Designing a nanobody against a cyanobacterial toxin-antitoxin repressor

This site posed a problem of mixed chemistry: leucine, isoleucine and phenylalanine side chains lay beside a histidine and the charged tips of lysine and arginine. A binder had to cover the greasy surface without burying polar groups unpaired. The target was a cytotoxic translational repressor of a toxin-antitoxin stability system from Cyanobacteriota, and the binder was a nanobody. All structures here were modeled, so every effect on binding is a prediction.

Target: MILEARYSRSFLLDLRQLDRASFERVYEFVFFKFMQIERIQELPELHQLGAHPIFYRFRLDNYLVAIQVIGHFVKFLRILPLPDLNEP

Starting nanobody: QVKLEESGGGLVQAGGSLRLSCAASGSTFSISALGWFRQAPGKEREFVADILWEDDSTYYADSVKGRFTIYRDNYKNTVYLQMNSLKPEDTAVYYCNALVVDRLKSYWGQGTQVTVSS

Backbone model:
Amino acid sequence: MILEARYSRSFLLDLRQLDRASFERVYEFVFFKFMQIERIQELPELHQLGAHPIFYRFRLDNYLVAIQVIGHFVKFLRILPLPDLNEP
Amino acid sequence: QVKLEESGGGLVQAGGSLRLSCAASGSTFSISALGWFRQAPGKEREFVADILWEDDSTYYADSVKGRFTIYRDNYKNTVYLQMNSLKPEDTAVYYCNALVVDRLKSYWGQGTQVTVSS
Repeated sequence: MILEARYSRSFLLDLRQLDRASFERVYEFVFFKFMQIERIQELPELHQLGAHPIFYRFRLDNYLVAIQVIGHFVKFLRILPLPDLNEP
Repeated sequence: QVKLEESGGGLVQAGGSLRLSCAASGSTFSISALGWFRQAPGKEREFVADILWEDDSTYYADSVKGRFTIYRDNYKNTVYLQMNSLKPEDTAVYYCNALVVDRLKSYWGQGTQVTVSS
């Protein structure tokens, strides 16, 4: 089954805020490499967000990317900074 | 901080309807999704439905599809759960939950009791 990506306005705004190097890496993954993924479990460091069953986040470069997954549709929601490693 | 207040619970006969409300306050601009969960006595809390704040897209647990509808007031930070064709197995405390993606966490309300009699 091929995943079908959707992109929220908030995600696109976050993308535009990245520095050039980060933008290029994130853009390449999200719009090109992601199309080769067949299951969301292939995403690095995938974790469910809170209690909601359709919200996840995964690691991409030096960021976390939040997504909504319903069936084969994946909606990209936000690009977030990594949490501080030493914070509780 | 997001605060959630549920209302609209009560006692209803099987086949009846109820509408639950969840009013959000505080840092509501940070909400990504708002949803409903329920917990029956002796059971684990289970997902019922949610709505994505940005585009109002919805998602339902299989057990409630076609009977329950989640929607929000466009002018208020309030989400509703219209529950139709209620069954005794829908009896539970219903909790509202706000997912705040930017903080990687969610916030719970205090719950409202729904009791469906035979």

Numbering runs sequentially along each chain, with no antibody scheme. Mutations are always in the binder, and each variant was compared with its parent, the best design up to that point.

The first variant was T58V+N97Y. Thr58 had no persistent target contact, while Asn97 in CDR3 hydrogen-bonded to target His52. It was a far poorer predicted binder. Tyr97 lay against target His52 and Phe55 without that bond, and neighboring contacts fell away, suggesting that the ring crowded a polar spot.

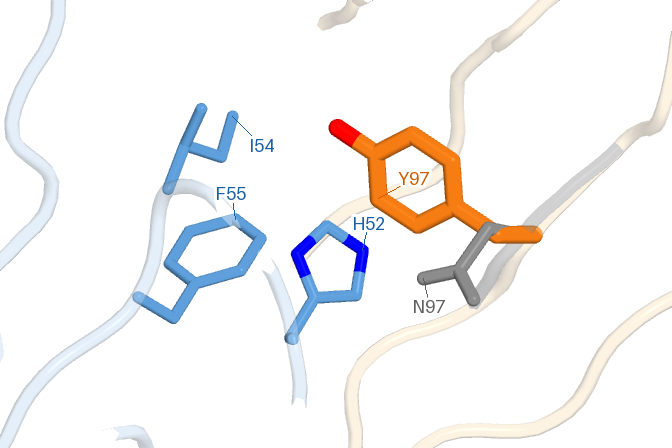
N97Y near target His52, Ile54 and Phe55, with the old side chain gray, the new one orange and target residues blue. The close-ups each come from a single predicted structure, whose polar contacts are dashed; a bond that most other predictions lack is treated as absent in the text.

L34M+L104T changed a CDR1 leucine that grazed target His52 and a CDR3 leucine resting on target Leu49. Predicted binding was essentially unchanged, and the parent stayed. Thr104 kept the Leu49 contact and hydrogen-bonded to target Arg57, so a small polar residue seemed tolerable there.

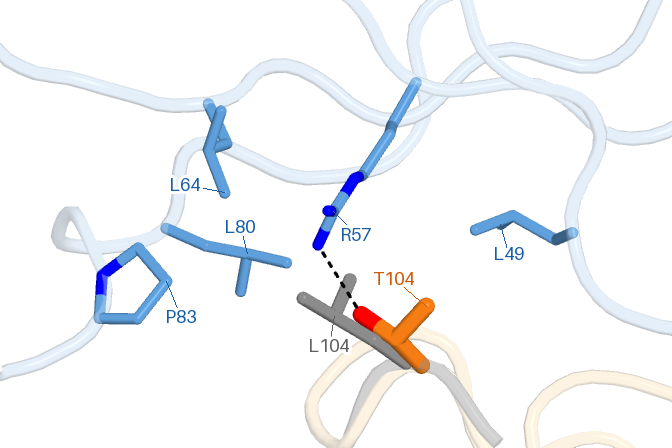
L104T near target Leu49, Arg57 and Leu64.

N97R+S106G replaced the partner of target His52 and a CDR3 serine that brushed target Gly50 and Ala51. The variant badly underperformed in silico. Arg97 only skimmed target Gly50, probably because it was too long to reproduce asparagine's hydrogen bond, though Gly106 may have contributed.

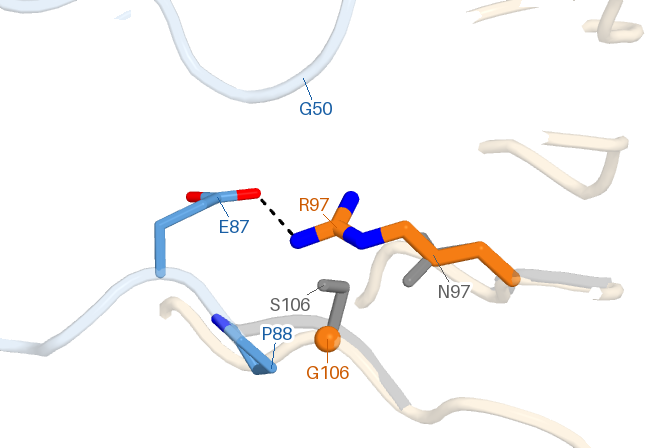
N97R and S106G near target Gly50, Glu87 and Pro88.

In A33S+L99Y, the original Ala33 of CDR1 touched target Phe55, and Leu99 of CDR3 sat among target Leu49, His52 and Phe55. This pair was predicted to bind much worse. Tyr99 lost His52, Ser33 made only glancing contacts, and binder Glu54 lost its hydrogen bonds to target Ser10. The larger ring may have unseated the binder.

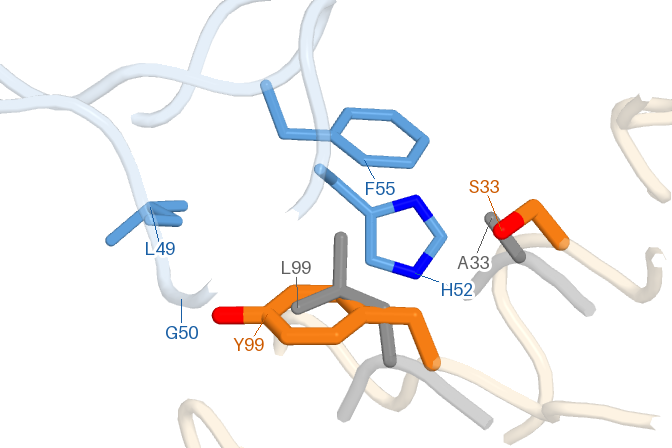
L99Y and A33S near target Leu49, His52 and Phe55.

E54L+L104Y altered Glu54 in CDR2, which hydrogen-bonded to target Ser10 and the backbone of Arg9 and Ser10, along with the leucine on target Leu49. The result was a much poorer predicted binder that could not be placed reliably. Leucine cannot make glutamate's bonds, a plausible cause, but Tyr104 could not be cleared.

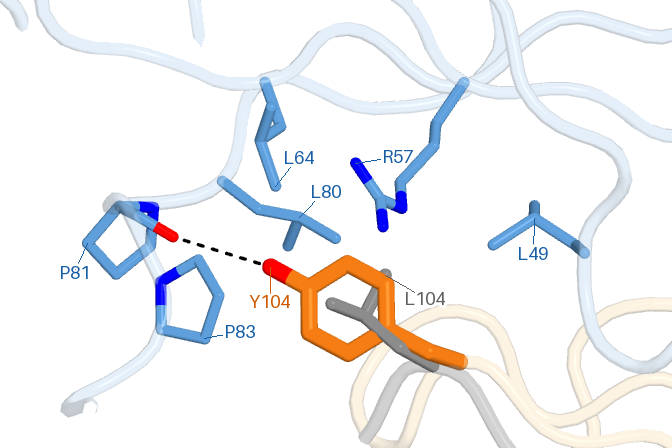
L104Y near target Leu49, Arg57, Leu64 and Leu80.

A33I+L34M enlarged the alanine on target Phe55 and replaced the leucine at the fringe of target His52. It outperformed the starting design in silico and became the parent. Ile33 reached both His52 and Phe55, and binder Ser57 gained a hydrogen bond to target Gln68. Met34 remained peripheral, so fuller packing by Ile33 was the likelier explanation, although it was never tested alone.

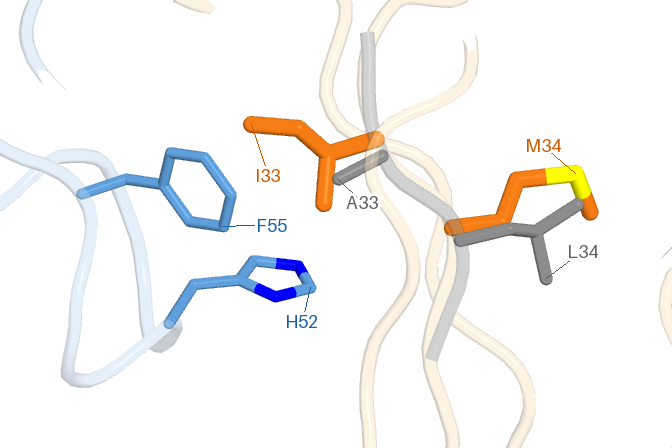
A33I and L34M near target His52 and Phe55.

D55Y+D102F replaced binder Asp55 and Asp102, which formed salt bridges with target Lys75 and Arg78, respectively. Predicted binding was far worse. The pose shifted, with Tyr55 just reaching target Gln68 and Phe102 lying against Arg78 with a backbone hydrogen bond. Aromatic contact apparently could not substitute for charge pairing.

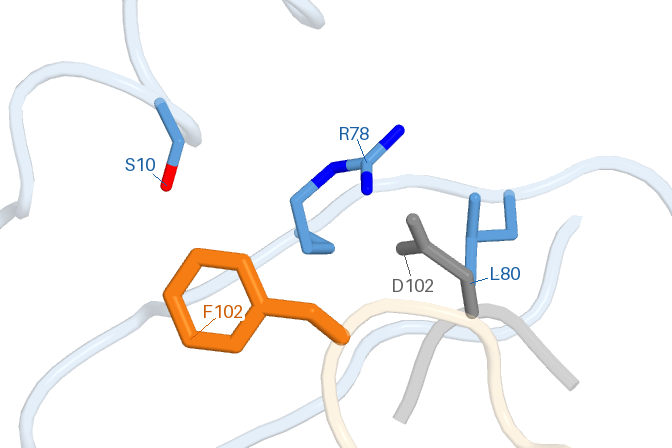
D102F near target Ser10, Arg78 and Leu80.

L52F+N97H changed CDR2 Leu52, which contacted target Phe55 and Leu77, and the asparagine bonded to target His52. It underperformed severely in silico. No dependable complex emerged, so contacts offered no explanation, though either ring might have been too bulky.

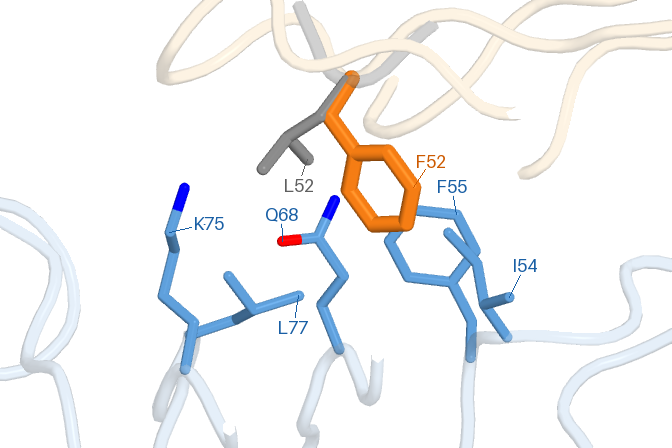
L52F laid onto the parent's pose, near target Phe55, Lys75 and Leu77.

I33V+Y59K trimmed the isoleucine on target His52 and Phe55 and replaced CDR2 Tyr59, which covered target Pro53 and Ile54. The variant was predicted to bind far worse. Val33 retained only Phe55, Lys59 lay against target His52 in a shifted pose, and framework contacts were lost. Exchanging a broad ring for a flexible cation probably suited that nonpolar patch poorly.

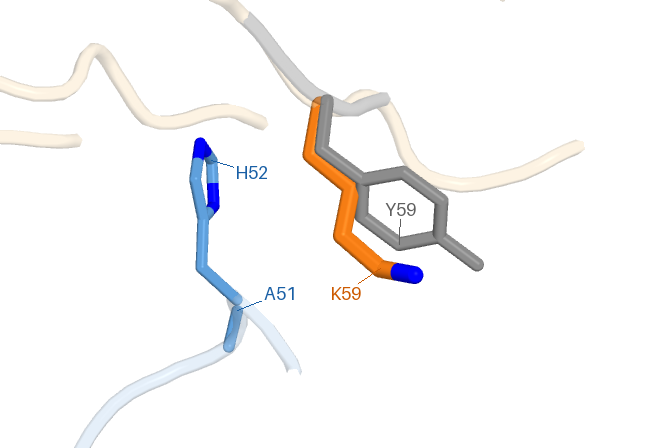
Y59K near target Ala51 and His52.

L52I+L104M made conservative swaps at the leucine on target Phe55 and Leu77 and at Leu104, now against target Arg57. This was a far poorer predicted binder, with no trustworthy pose. As with L52F, the result hinted that position 52 needed leucine's particular shape, but the accompanying mutation left that uncertain.

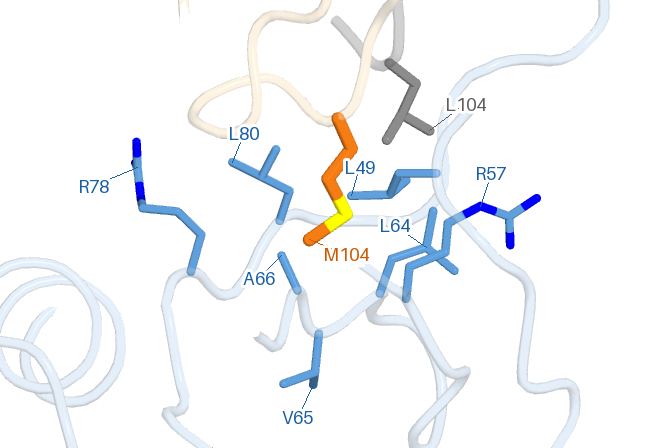
L104M near target Leu49, Arg57, Leu64 and Leu80.

I33T+V101L changed the isoleucine on target His52 and Phe55 and CDR3 Val101, which leaned on target Arg78. It performed about as well as the parent in silico and was not kept. Thr33 gave up His52, while Leu101 extended to target Ala66 and Leu77, so a loss and a gain may have canceled.

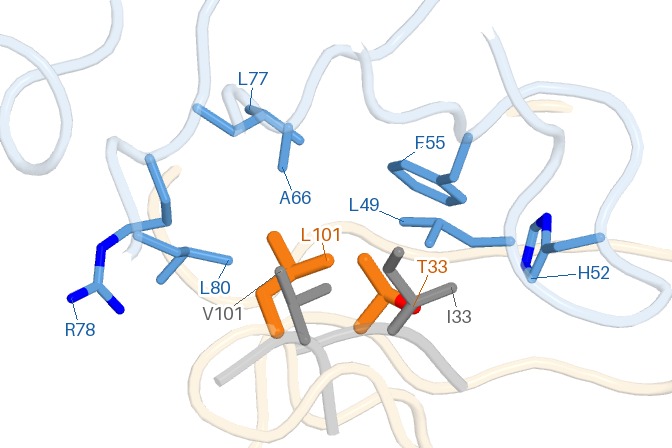
V101L and I33T near target Phe55, Ala66, Leu77 and Arg78.

I33S+V101I revisited the same residues, Ile33 on target His52 and Phe55 and Val101 on target Arg78. It was a better predicted binder and became the parent, retaining Met34. Ile101 spanned target Leu49, Ala66, Leu77 and Arg78, probably filling that largely nonpolar hollow better than valine. Ser33 touched only Phe55, while binder Phe47 and Asp50 settled against target His52. Bulk at position 33 thus seemed dispensable, pointing to Tyr99 as the trouble in A33S+L99Y.

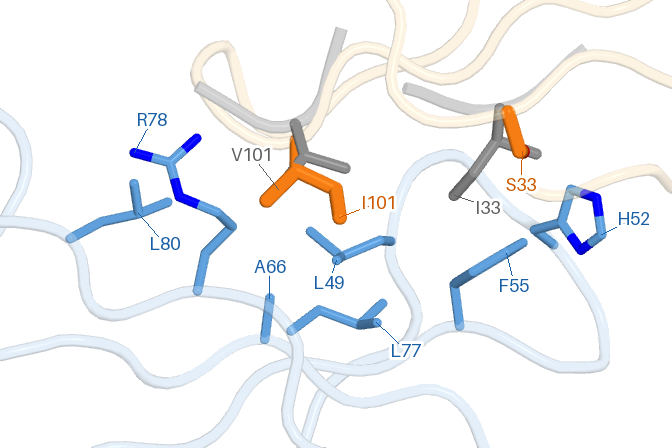
V101I and I33S near target Leu49, Phe55, Ala66, Leu77 and Arg78.

L99F+I101L changed the leucine on target Leu49 and Phe55 and the isoleucine in the hollow. It fell far below the parent in silico. Phe99 reached no new partners, and Leu101 kept only target Leu77. Since Leu101 had been tolerated earlier, the ring at 99 may have displaced the loop.

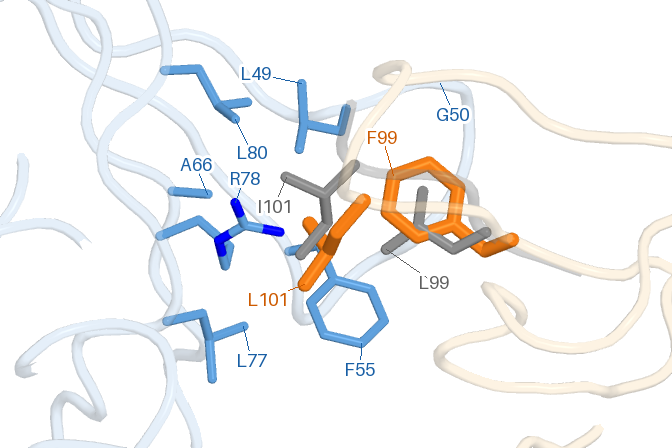
I101L and L99F near target Leu49, Phe55, Leu77 and Arg78.

D50L+L99F again replaced the leucine on target Leu49 and Phe55, along with CDR2 Asp50, which hydrogen-bonded to target His52 and also touched Ile54 and Phe55. Much worse binding was predicted. Leu50 retained only Ile54, and although Phe99 added His52, it could not supply aspartate's hydrogen bond. Lost polarity and added bulk were both plausible causes.

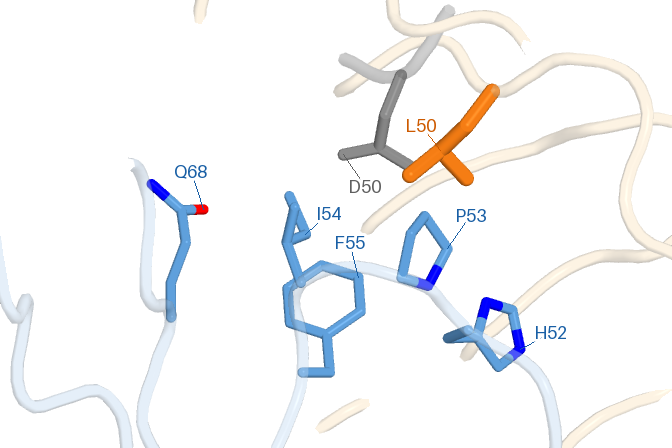
D50L near target His52, Ile54 and Phe55.

I101V+K105E shortened the isoleucine in the hollow and reversed the charge of CDR3 Lys105, which grazed target Gly50. The variant was a poorer predicted binder. Val101 held only target Arg78, and Glu105 found no lasting partner. This supported the value of isoleucine's extra carbon, though the charge reversal may also have mattered.

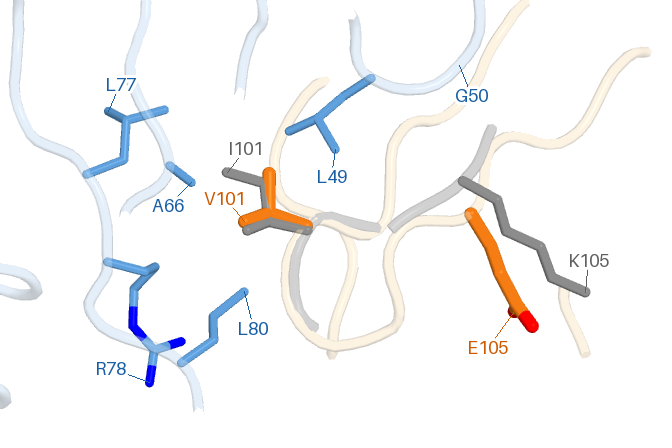
I101V and K105E near target Gly50, Ala66, Leu77 and Arg78.

D55N+S106G neutralized the aspartate paired with target Lys75 and removed the serine side chain, now hydrogen-bonded to the backbone of target Gly50. It underperformed heavily in silico and gave no credible pose. Losing either polar anchor could have been responsible.

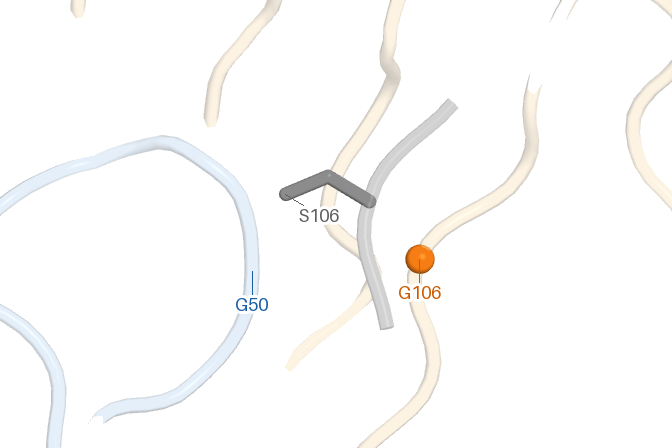
S106G near target Gly50.

L99H+L104F put rings in place of Leu99, on target Leu49 and Phe55, and Leu104, on target Leu49 and Leu64. It was predicted to bind much worse. His99 added target His52 and Phe104 added target Arg57 and Leu80, but binder Ile101 lost target Ala66 and Arg78, and Ser106 lost its backbone bond. The rings seemed to gain contacts at their neighbors' expense.

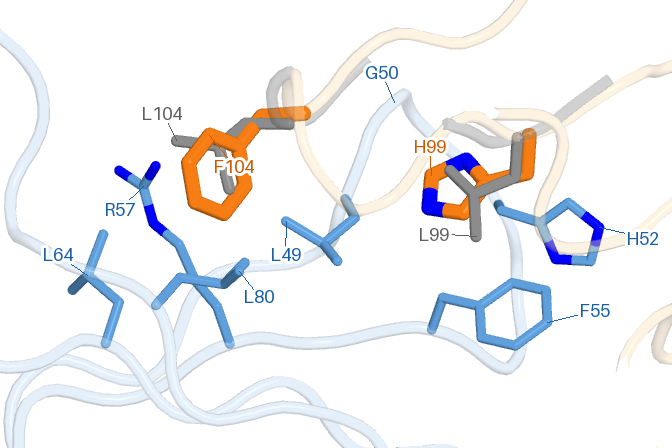
L104F and L99H near target Leu49, Phe55, Arg57 and Leu80.

The best design overall came from I33S+V101I and carried A33S+L34M+V101I relative to the start. It was a better predicted binder than the starting nanobody, with a confidently modeled interface.

Final nanobody: QVKLEESGGGLVQAGGSLRLSCAASGSTFSISSMGWFRQAPGKEREFVADILWEDDSTYYADSVKGRFTIYRDNYKNTVYLQMNSLKPEDTAVYYCNALVIDRLKSYWGQGTQVTVSS

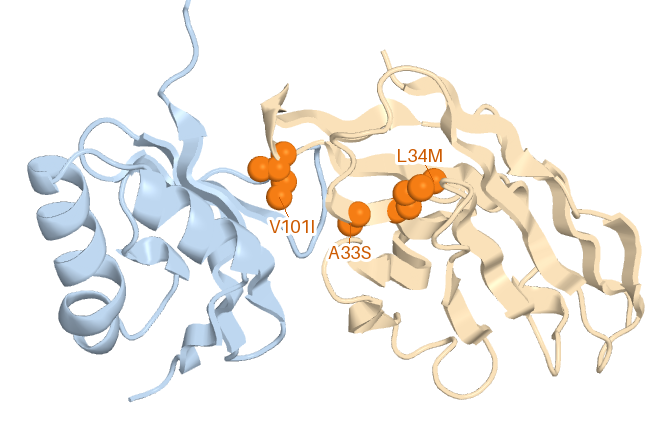
The final complex, with the target pale blue, the binder pale orange and side chains differing from the start as orange spheres.

For this target, the predictions favored an aliphatic center bordered by specific polar partners. In the binder, that meant isoleucine at 101 for the hollow around target Ala66 and Leu77, and leucines at 52 and 99 against target Phe55. Tyr59 covered target Ile54 and Ile70, while framework Phe37 and Phe47 covered target His52 and Pro53. Position 33 accepted several sizes, and 104 tolerated leucine or threonine.

They also favored keeping binder Asp50 for target His52, Glu54 for target Arg9 and Ser10, Asp55 for target Lys75, Asp102 for target Arg78, and Ser106 for the backbone of target Gly50. The changes to avoid were removing those polar groups, enlarging Asn97, and placing rings at 52, 99 or 104. Because mutations always came in pairs, these preferences for individual positions remain inferences.